# Side-chain chemistry at the interface of a minibinder and a UPF0311 protein

The site on the UPF0311 protein CSV77_09000, from Planococcaceae, posed a mixed chemical problem. Valine, phenylalanine and proline lay among acidic and basic side chains, on strands and loops with exposed backbone groups. A binder had to cover the nonpolar patches while compensating any polar groups it took away from water.

The target sequence: MQFYNAPNLEFLCNMTLDVEVDFPVLKKTYNGSGRRIIGVTGGKLTGPKFEAKVLPGGSDWITVREDGTIIQDVKIVLETDDHETILMIYRGIRTGPKEILEKLNRGEKVPADQYYFRHAPIFETDSPKYDWMNKHIFVATGERLPSGVQYSIFTVK

The starting design, a 63-residue minibinder: MSKRVRYNEDSTPEGMAKAFKERLEELGIEDDEDIEDMLESYNNVFGYEFYGKFLEYLAEFLK

The two are predicted to dock like this:
Amino acid sequence: MQFYNAPNLEFLCNMTLDVEVDFPVLKKTYNGSGRRIIGVTGGKLTGPKFEAKVLPGGSDWITVREDGTIIQDVKIVLETDDHETILMIYRGIRTGPKEILEKLNRGEKVPADQYYFRHAPIFETDSPKYDWMNKHIFVATGERLPSGVQYSIFTVK
Amino acid sequence: MSKRVRYNEDSTPEGMAKAFKERLEELGIEDDEDIEDMLESYNNVFGYEFYGKFLEYLAEFLK
């Protein structure tokens, strides 16, 4: 039984990232994990109250754990459609049962409820209009769709 | 200076398969294990229908 009610979530935006493929890979480092360094070259955030593009120059420094769990570590810069700058930093986790992770690694269709794919972004800005983002916690879900990976981002009220 | 191939909303499965083949040739990659590793880096960012079509084109280009 919860001590308090669960916090409310409000939809903020969907996000897609444009990335480099054929990125640098370390298969196994000194602690047994793999690393992937994925350059972020662009992207879009689209929502009812918030639209932005992702500026080039960011990256995702992925850890691949021995059990197949992927840890994302992303730093990107956003420019809103009204030309404000917002920094976005998130750590994400993609994991699931071994059989499911093997299907994902083969590029097979897997229903989104069969794996765990979440991140918790922090936003930072000096924009008065978007200052409220400095003062909230956010969560996001990721899903591999037919055409690409999409994240849905929610404000924790 | 070498640029990595970009994946964005304008990308196509055929275009990605051509880029993959050209990258294999540039790097001289022939070993199946190394090819599978490189496929994994492309697959991680693709949608599952996109990846299926990418593989179909790649199979044609590698004949």
């Amino acid at each position: 039984m919860q001590f308090y009610n669960a916090p409310n979530l409000e939809f903020l935006c969907n996000m897609t990232l444009d990335v480099e493929v054929d990125f640098p890979v370390l298969k196994k480092t000194y602690n047994g994990s793999g690393r992937r360094i994925i350059g972020v070259t662009g992207g879009k955030l689209t929502g009812p109250k918030f639209e932005a593009k992702v500026l080039p120059g960011g990256s995702d420094w992925i850890t691949v754990r021995e059990d197949g769990t992927i840890i994302q570590d992303v730093k990107i810069v956003l420019e809103t459609d009204d030309h404000e700058t917002i920094l976005m930093i998130y750590r994400g986790i993609r994991t699931g049962p071994k059989e499911i992770l093997e299907k994902l690694n083969r590029g097979e269709k897997v229903p989104a409820d069969q794996y765990y794919f979440r991140h918790a972004p922090i936003f930072e800005t000096d924009s008065p209009k978007y200052d409220w983002m400095n003062k909230h916690i956010f969560v996001a879900t990721g899903e591999r769709l037919p055409s690409g990976v999409q994240y849905s981002i929610f404000t924790v009220k | 200076m070498s640029k990595r191939v970009r994946y964005n909303e304008d990308s196509t499965p055929e275009g990605m398969a051509k880029a993959f083949k050209e990258r294999l040739e540039e790097l001289g990659i022939e070993d199946d294990e190394d090819i599978e590793d490189m496929l994994e880096s492309y697959n991680n960012v693709f949608g599952y229908e996109f990846y299926g079509k990418f593989l179909e084109y790649l199979a044609e280009f590698l004949k």

All structures and effects on binding came from computation, and none was measured. In the starting model, the binder's N-terminal loop ran along target residues Asp18 to Asp22. Helix 2 faced the target's Phe23, Lys27 and Arg36, while the following turn and helix 3 met its Arg144 to Ser147. Each variant was made from, and compared with, the best design up to that point, here called the working design.

## The N-terminal loop and the region around the turn

Variant 1 had glutamine in place of Arg6 and serine in place of Gly47, and was predicted to bind far more weakly. Arg6, in the N-terminal loop, had rested on the target's Thr41, and Gly47, in the turn, had grazed target residues Arg144 to Gly148. The variant could not be placed reliably. The turn may have needed glycine's small size or backbone freedom, but the edits were not separated.

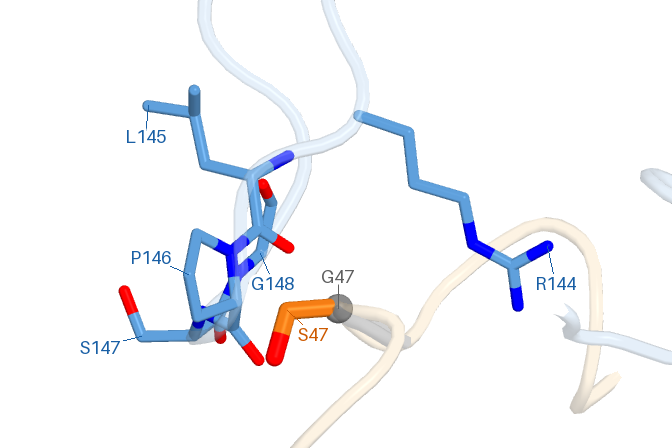
Serine in place of Gly47, laid onto the earlier pose near target residues Arg144 to Gly148, with the old residue gray, the new orange and the target blue. Each close-up shows one of several predicted models, with close polar atoms joined by dashes; the text goes by what most predictions agree on, which may be fewer bonds.

Variant 2 combined arginine in place of Met38, glutamine in place of Asn44 and leucine in place of Phe46, for a predicted gain. In helix 2, Arg38 formed a salt bridge with the target's Asp22, which methionine had only brushed, and Gln44 preserved the hydrogen bond and packing with the target's Arg36. In the turn, Leu46 kept a backbone hydrogen bond to the target's Arg144 but left its Val21, against which the binder's Tyr7 and Val45 now settled. The new charge pair was a plausible, unisolated cause. All three edits entered the working design.

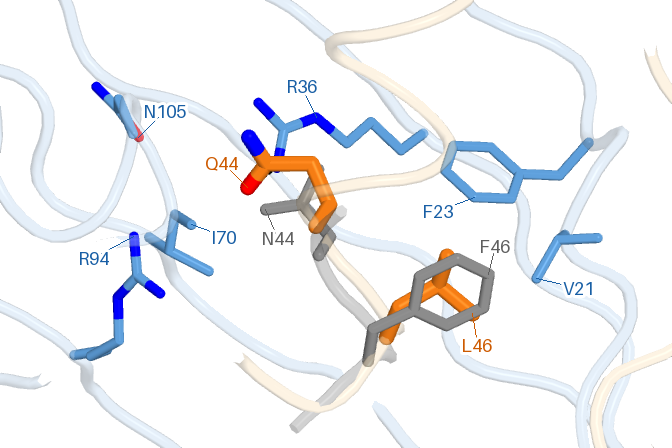
Glutamine in place of Asn44 and leucine in place of Phe46, with target residues including Val21, Phe23, Arg36 and Asn105.

Variant 3, with tyrosine in place of Arg4, methionine in place of Tyr7 and tyrosine in place of Gly47, gave a large predicted loss. In the N-terminal loop, Arg4 had paired with the target's Glu20, and Tyr7 had hydrogen-bonded to the backbone of its Ser147. No dependable complex emerged. The missing charge, the missing hydroxyl or a ring crowded into the turn could each have been responsible.

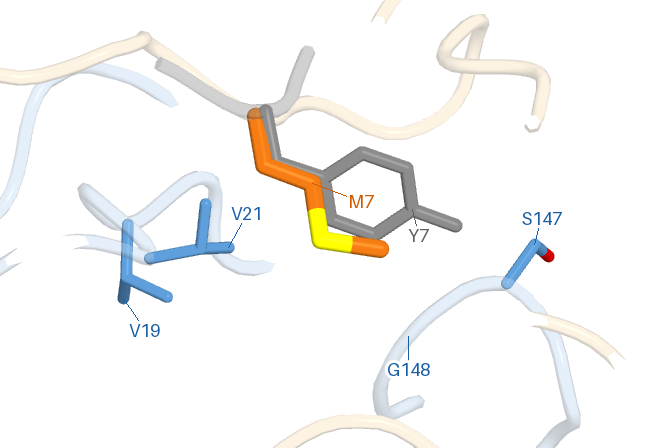
Methionine in place of Tyr7, beside target residues Val19, Val21, Ser147 and Gly148.

With glutamine in place of Glu9 and arginine in place of Tyr48, variant 4 was predicted to bind much more weakly. Loop residue Glu9 had formed a salt bridge with the target's Lys44, and Tyr48 of helix 3 had lain against its Lys109, Arg144, Leu145 and Pro146. The new arrangement was uncertain, although arginine would probably be a poor substitute for an aromatic ring between basic neighbours.

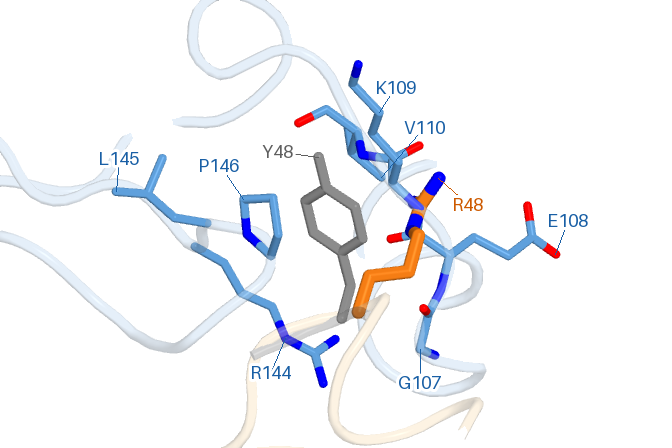
Arginine in place of Tyr48, superimposed on the earlier pose with target residues including Lys109, Arg144, Leu145 and Pro146.

Variant 5 introduced proline in place of Tyr7, glutamate in place of Gln44 and methionine in place of Leu46, at a large predicted loss. The model offered no trustworthy binding mode. Tyr7 had paired its backbone with the target's Val19, an arrangement that proline, lacking an amide hydrogen, could disrupt. Effects on the contact of Gln44 with the target's Arg36, or of Leu46 with its Arg144, could not be excluded.

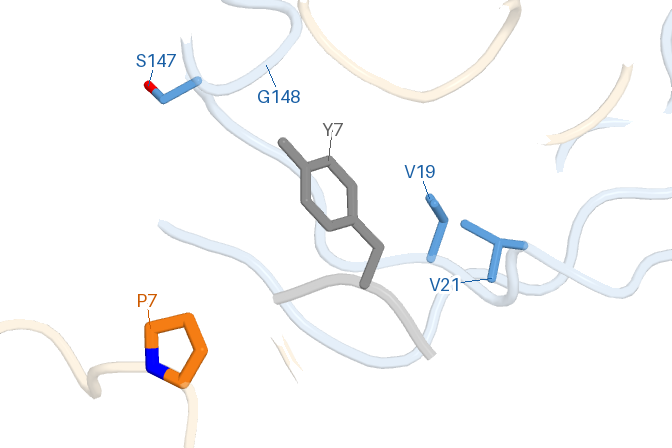
Proline in place of Tyr7, overlaid on the earlier pose beside target residues Val19, Val21, Ser147 and Gly148.

## Helix 2 and its neighbours along the target's Val21 to Lys27 loop

Variant 6 carried glutamine in place of Ser41 and alanine in place of Phe50, and was predicted to bind more tightly. Ser41 had simply leaned on the target's Phe23, whereas the longer glutamine also hydrogen-bonded to that residue's backbone and reached the target's Val25. In helix 3, Ala50 retained the backbone bond to the target's Pro146 and touched its Ser147, which also gained a backbone bond to the binder's Gly47. Either edit could have improved the fit, and both were carried forward.

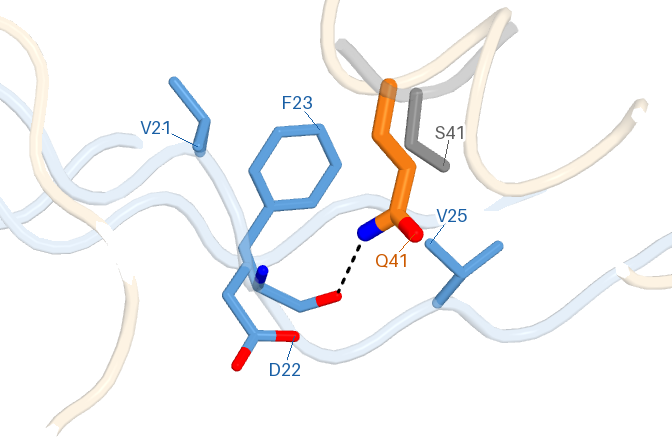
Glutamine in place of Ser41, with target residues Val21, Asp22, Phe23 and Val25.

In variant 7, isoleucine in place of Val5, tryptophan in place of Asp37 and alanine in place of Glu40 brought a large predicted loss. Loop residue Val5 had packed and paired its backbone with the target's Val21. On helix 2, Asp37 and Glu40 had formed salt bridges with the target's Lys27 and Arg36, respectively. The variant's position was unresolved, but removing acids opposite basic residues may have spoiled the charge match.

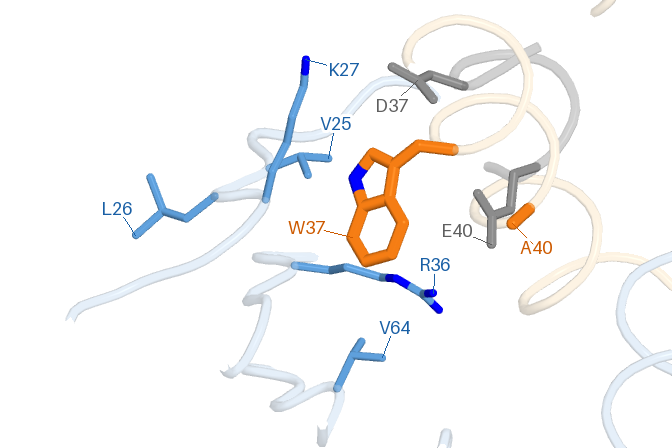
Tryptophan in place of Asp37 and alanine in place of Glu40, near target residues including Val25, Lys27 and Arg36.

Variant 8 had leucine in place of Tyr7, serine in place of Asn8 and serine in place of Gln41, and its predicted binding was far weaker. Tyr7 had packed and hydrogen-bonded with the target's Ser147, Asn8 had touched its Asp18, and Gln41 had spanned its Phe23 and Val25. No reliable structure was obtained. Each replacement was shorter and might have fallen short of those partners.

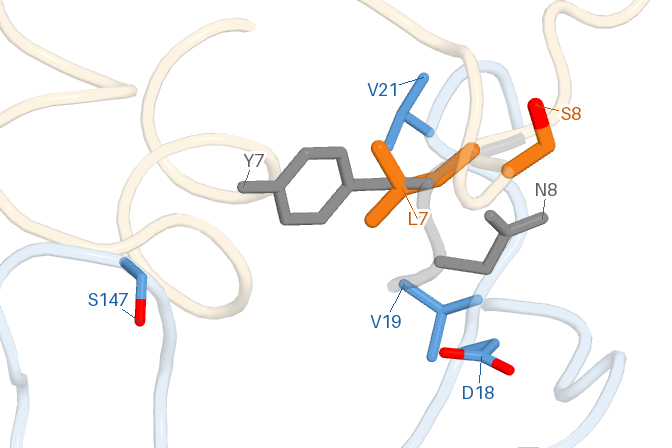
Leucine in place of Tyr7 and serine in place of Asn8, with target residues Asp18, Val19, Val21 and Ser147.

Leucine in place of Glu33, leucine in place of Asp37 and histidine in place of Gln41 gave variant 9 a large predicted loss. Both helix 2 acids had formed salt bridges with the target's Lys27, which leucine cannot do, and a rigid histidine ring might not have reproduced glutamine's bond to the backbone of the target's Phe23. Without a credible bound structure, these remained inferences.

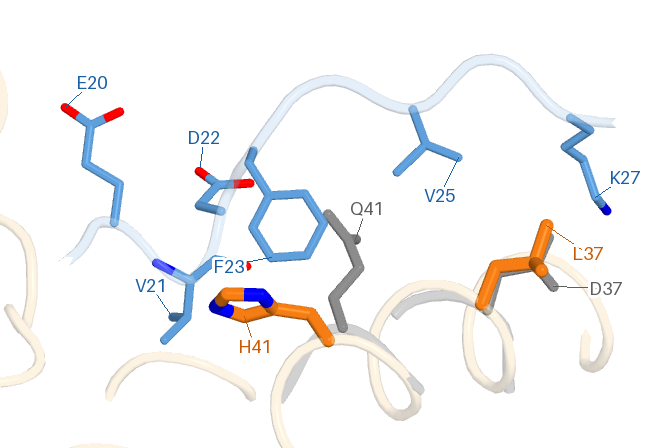
Histidine in place of Gln41 and leucine in place of Asp37, laid onto the earlier pose near target residues including Phe23, Val25 and Lys27.

Variant 10, bearing glutamate in place of Gln41 and alanine in place of Leu46, was predicted to bind far more weakly. Its placement on the target was doubtful. Glutamate has glutamine's shape, but it lacks the amide donor and would have put negative charge near the target's Asp22. Leu46 had bonded to the target's Arg144 through its backbone, though its side chain might also have supported the turn.

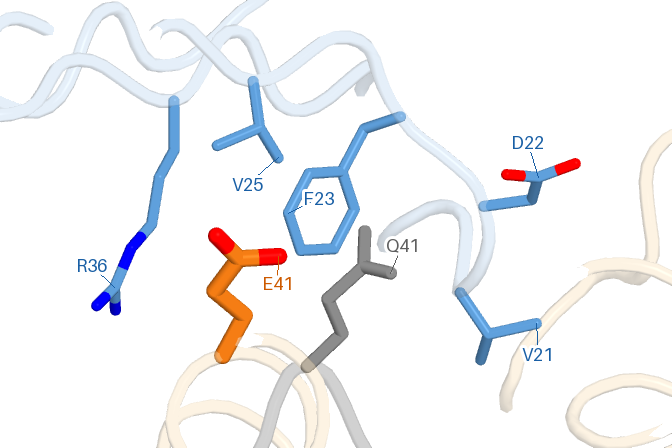
Glutamate in place of Gln41, among target residues Val21, Asp22, Phe23, Val25 and Arg36.

Variant 11 put serine in place of Gln41, methionine in place of Leu46 and phenylalanine in place of Ala50, and the result was a predicted loss. Ser41 still touched the target's Phe23 but lost the hydrogen bond there and the reach to its Val25. Met46 and Phe50 kept their backbone bonds, although Phe50 did not pack against the target's Ser147. Reversing the edits of variant 6 seemed the likeliest cause, with methionine's share unknown.

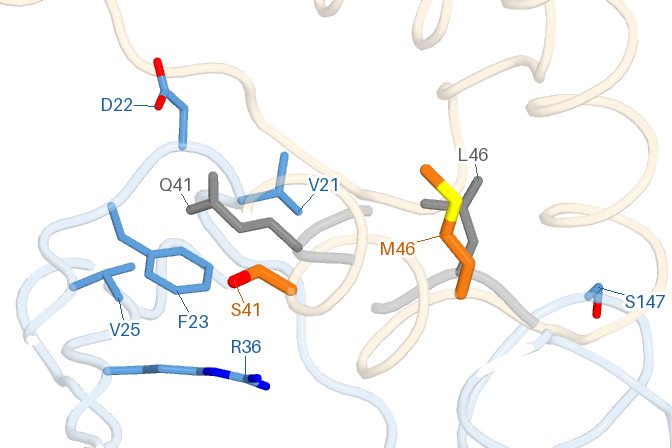
Serine in place of Gln41 and methionine in place of Leu46, with target residues including Val21, Phe23, Val25 and Ser147.

## The patches around the target's Glu20 and Asn105

The only edit in variant 12 was glycine in place of Arg4, and it produced a large predicted loss. This loop arginine had stretched across the target's Glu20, Asp22 and Pro24, forming a salt bridge with Glu20. Glycine scarcely reached Asp22. A long, positive side chain apparently suited this acidic patch, and glycine may also have loosened the binder's loop.

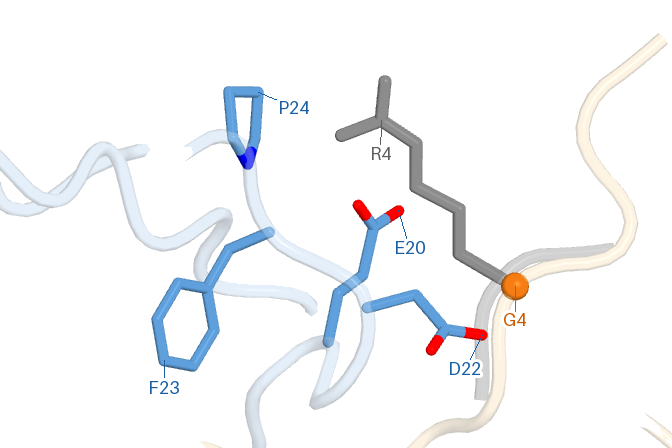
Glycine in place of Arg4, opposite target residues Glu20, Asp22, Phe23 and Pro24.

Variant 13, with alanine in place of Asn43, was predicted to bind more tightly. Near the end of helix 2, the asparagine side chain had hydrogen-bonded to the target's Arg144 and to the backbone of its Leu104 and Asn105. Alanine kept only its own backbone bond to Arg144, while the binder's Gln44 gained a bond to the Asn105 backbone. Perhaps asparagine's bonds had not repaid the cost of shedding water, or alanine steadied the helix. The edit joined the working design.

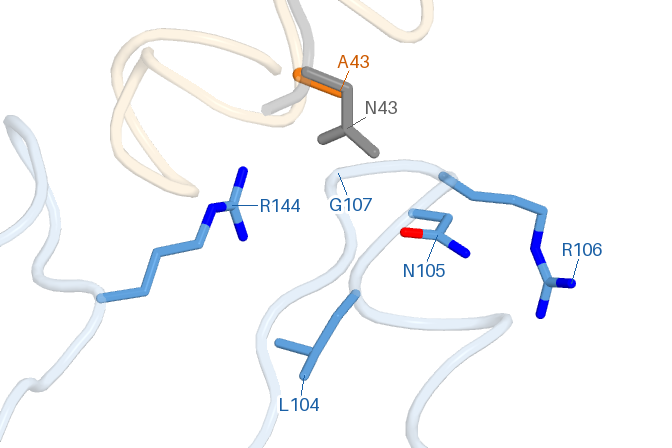
Alanine in place of Asn43, with target residues Leu104 to Gly107 and Arg144.

Leucine in place of Ala43, in variant 14, led to a large predicted loss. Leucine added packing against the target's Asn105, Arg106 and Gly107, but the binder's Gln44 lost its bond to Asn105, and its Tyr51 lost contact with Gly107. The extra bulk probably displaced more useful interactions, consistent with alanine having also outperformed asparagine.

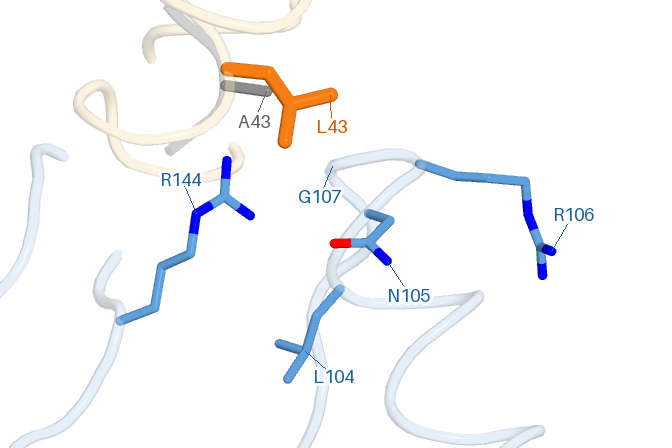
Leucine in place of Ala43, beside target residues Leu104 to Gly107 and Arg144.

## Polar side chains and the start of helix 3

Variant 15 had asparagine in place of Arg6, which left predicted binding about the same. Both side chains rested on the target's Thr41, and asparagine added a hydrogen bond to it without evident benefit, so Arg6 stayed. This tolerance pointed toward Gly47 as the sensitive position in variant 1, although glutamine at position 6 was never tested alone.

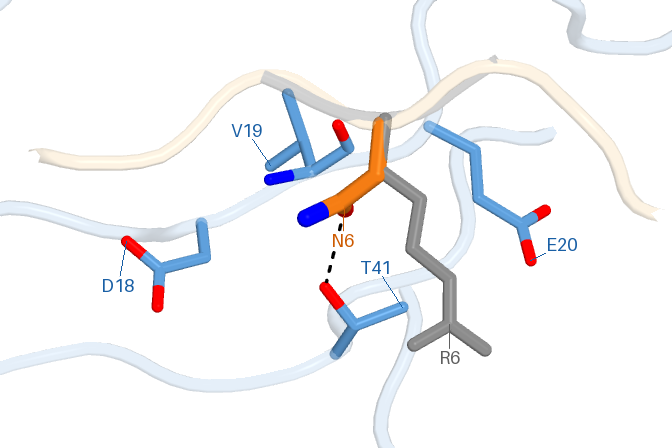
Asparagine in place of Arg6, with target residues Asp18, Val19, Glu20 and Thr41.

With proline in place of Glu9 and phenylalanine in place of Ala50, variant 16 showed no appreciable predicted change. The salt bridge to the target's Lys44 disappeared, as did the backbone bond from the binder's Gly47 to the target's Ser147, while Phe50 still bonded to the backbone of the target's Pro146. Unless the edits offset each other, neither mattered much, which hinted that Gln41 had contributed more than Ala50 in variant 6. The working design was unchanged.

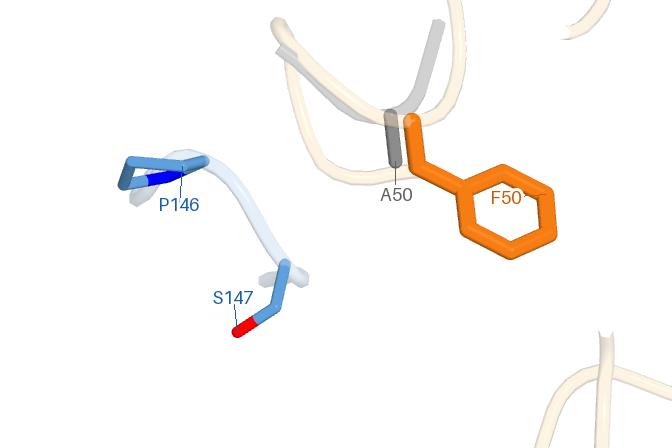
Phenylalanine in place of Ala50, next to target residues Pro146 and Ser147.

Variant 17, with lysine in place of Ser2 and glutamine in place of Glu40, was predicted to bind about as tightly as the working design. Loop position 2 made no lasting target contact in either form. Glu40 by then lay against the target's Asn105, no longer paired with its Arg36, and glutamine only skimmed Asn105. Its charge appeared dispensable in this setting, and neither edit was kept.

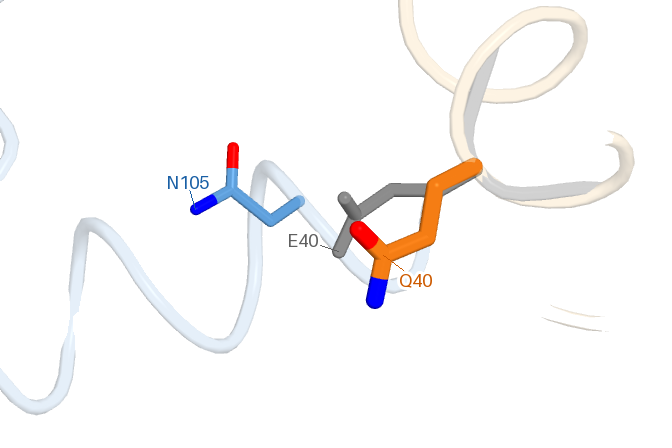
Glutamine in place of Glu40, near the target's Asn105.

## The interface as a whole

Variant 13 was the best design overall, predicted to bind far more tightly than the start through a confidently modelled interface. It carried arginine in place of Met38, glutamine in place of Ser41, alanine in place of Asn43, glutamine in place of Asn44, leucine in place of Phe46 and alanine in place of Phe50.

Its sequence: MSKRVRYNEDSTPEGMAKAFKERLEELGIEDDEDIEDRLEQYAQVLGYEAYGKFLEYLAEFLK

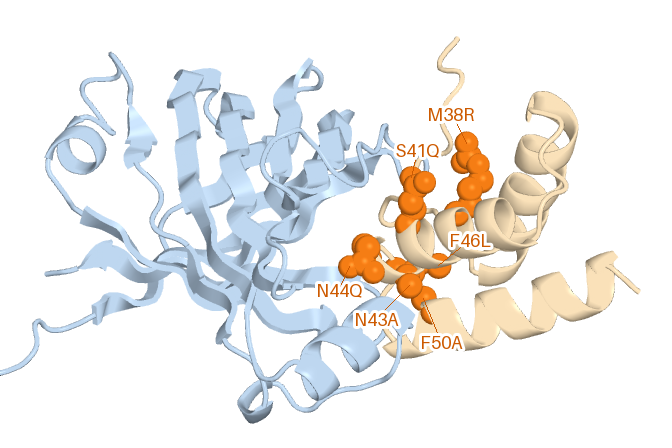
The final complex, with the target pale blue, the binder pale orange and the side chains that differ from the start as orange spheres.

The predictions favored a binder whose backbone paired with the target in two regions: Val5 and Tyr7 along the target's Val21 and Val19, and Leu46 to Ala50 along its Arg144 to Ser147. The clearest side-chain preferences, drawn from single edits, were a long, basic residue at binder position 4 and a small one at position 43. Combined edits gave less direct support for glutamine at 41 against the target's Phe23, arginine at 38 beside its Asp22, an acid at 37 facing its Lys27, tyrosines at 7 and 48, and glycine at 47. Binder positions 2, 6, 9, 40 and 50 each tolerated a substitution.

The predictions disfavored removing the side chain at position 4 or adding bulk at 43. More tentatively, they argued against hydrophobic replacements opposite the target's Lys27 and, in the binder, against proline at 7, negative charge at 41, a side chain at 47 and positive charge at 48.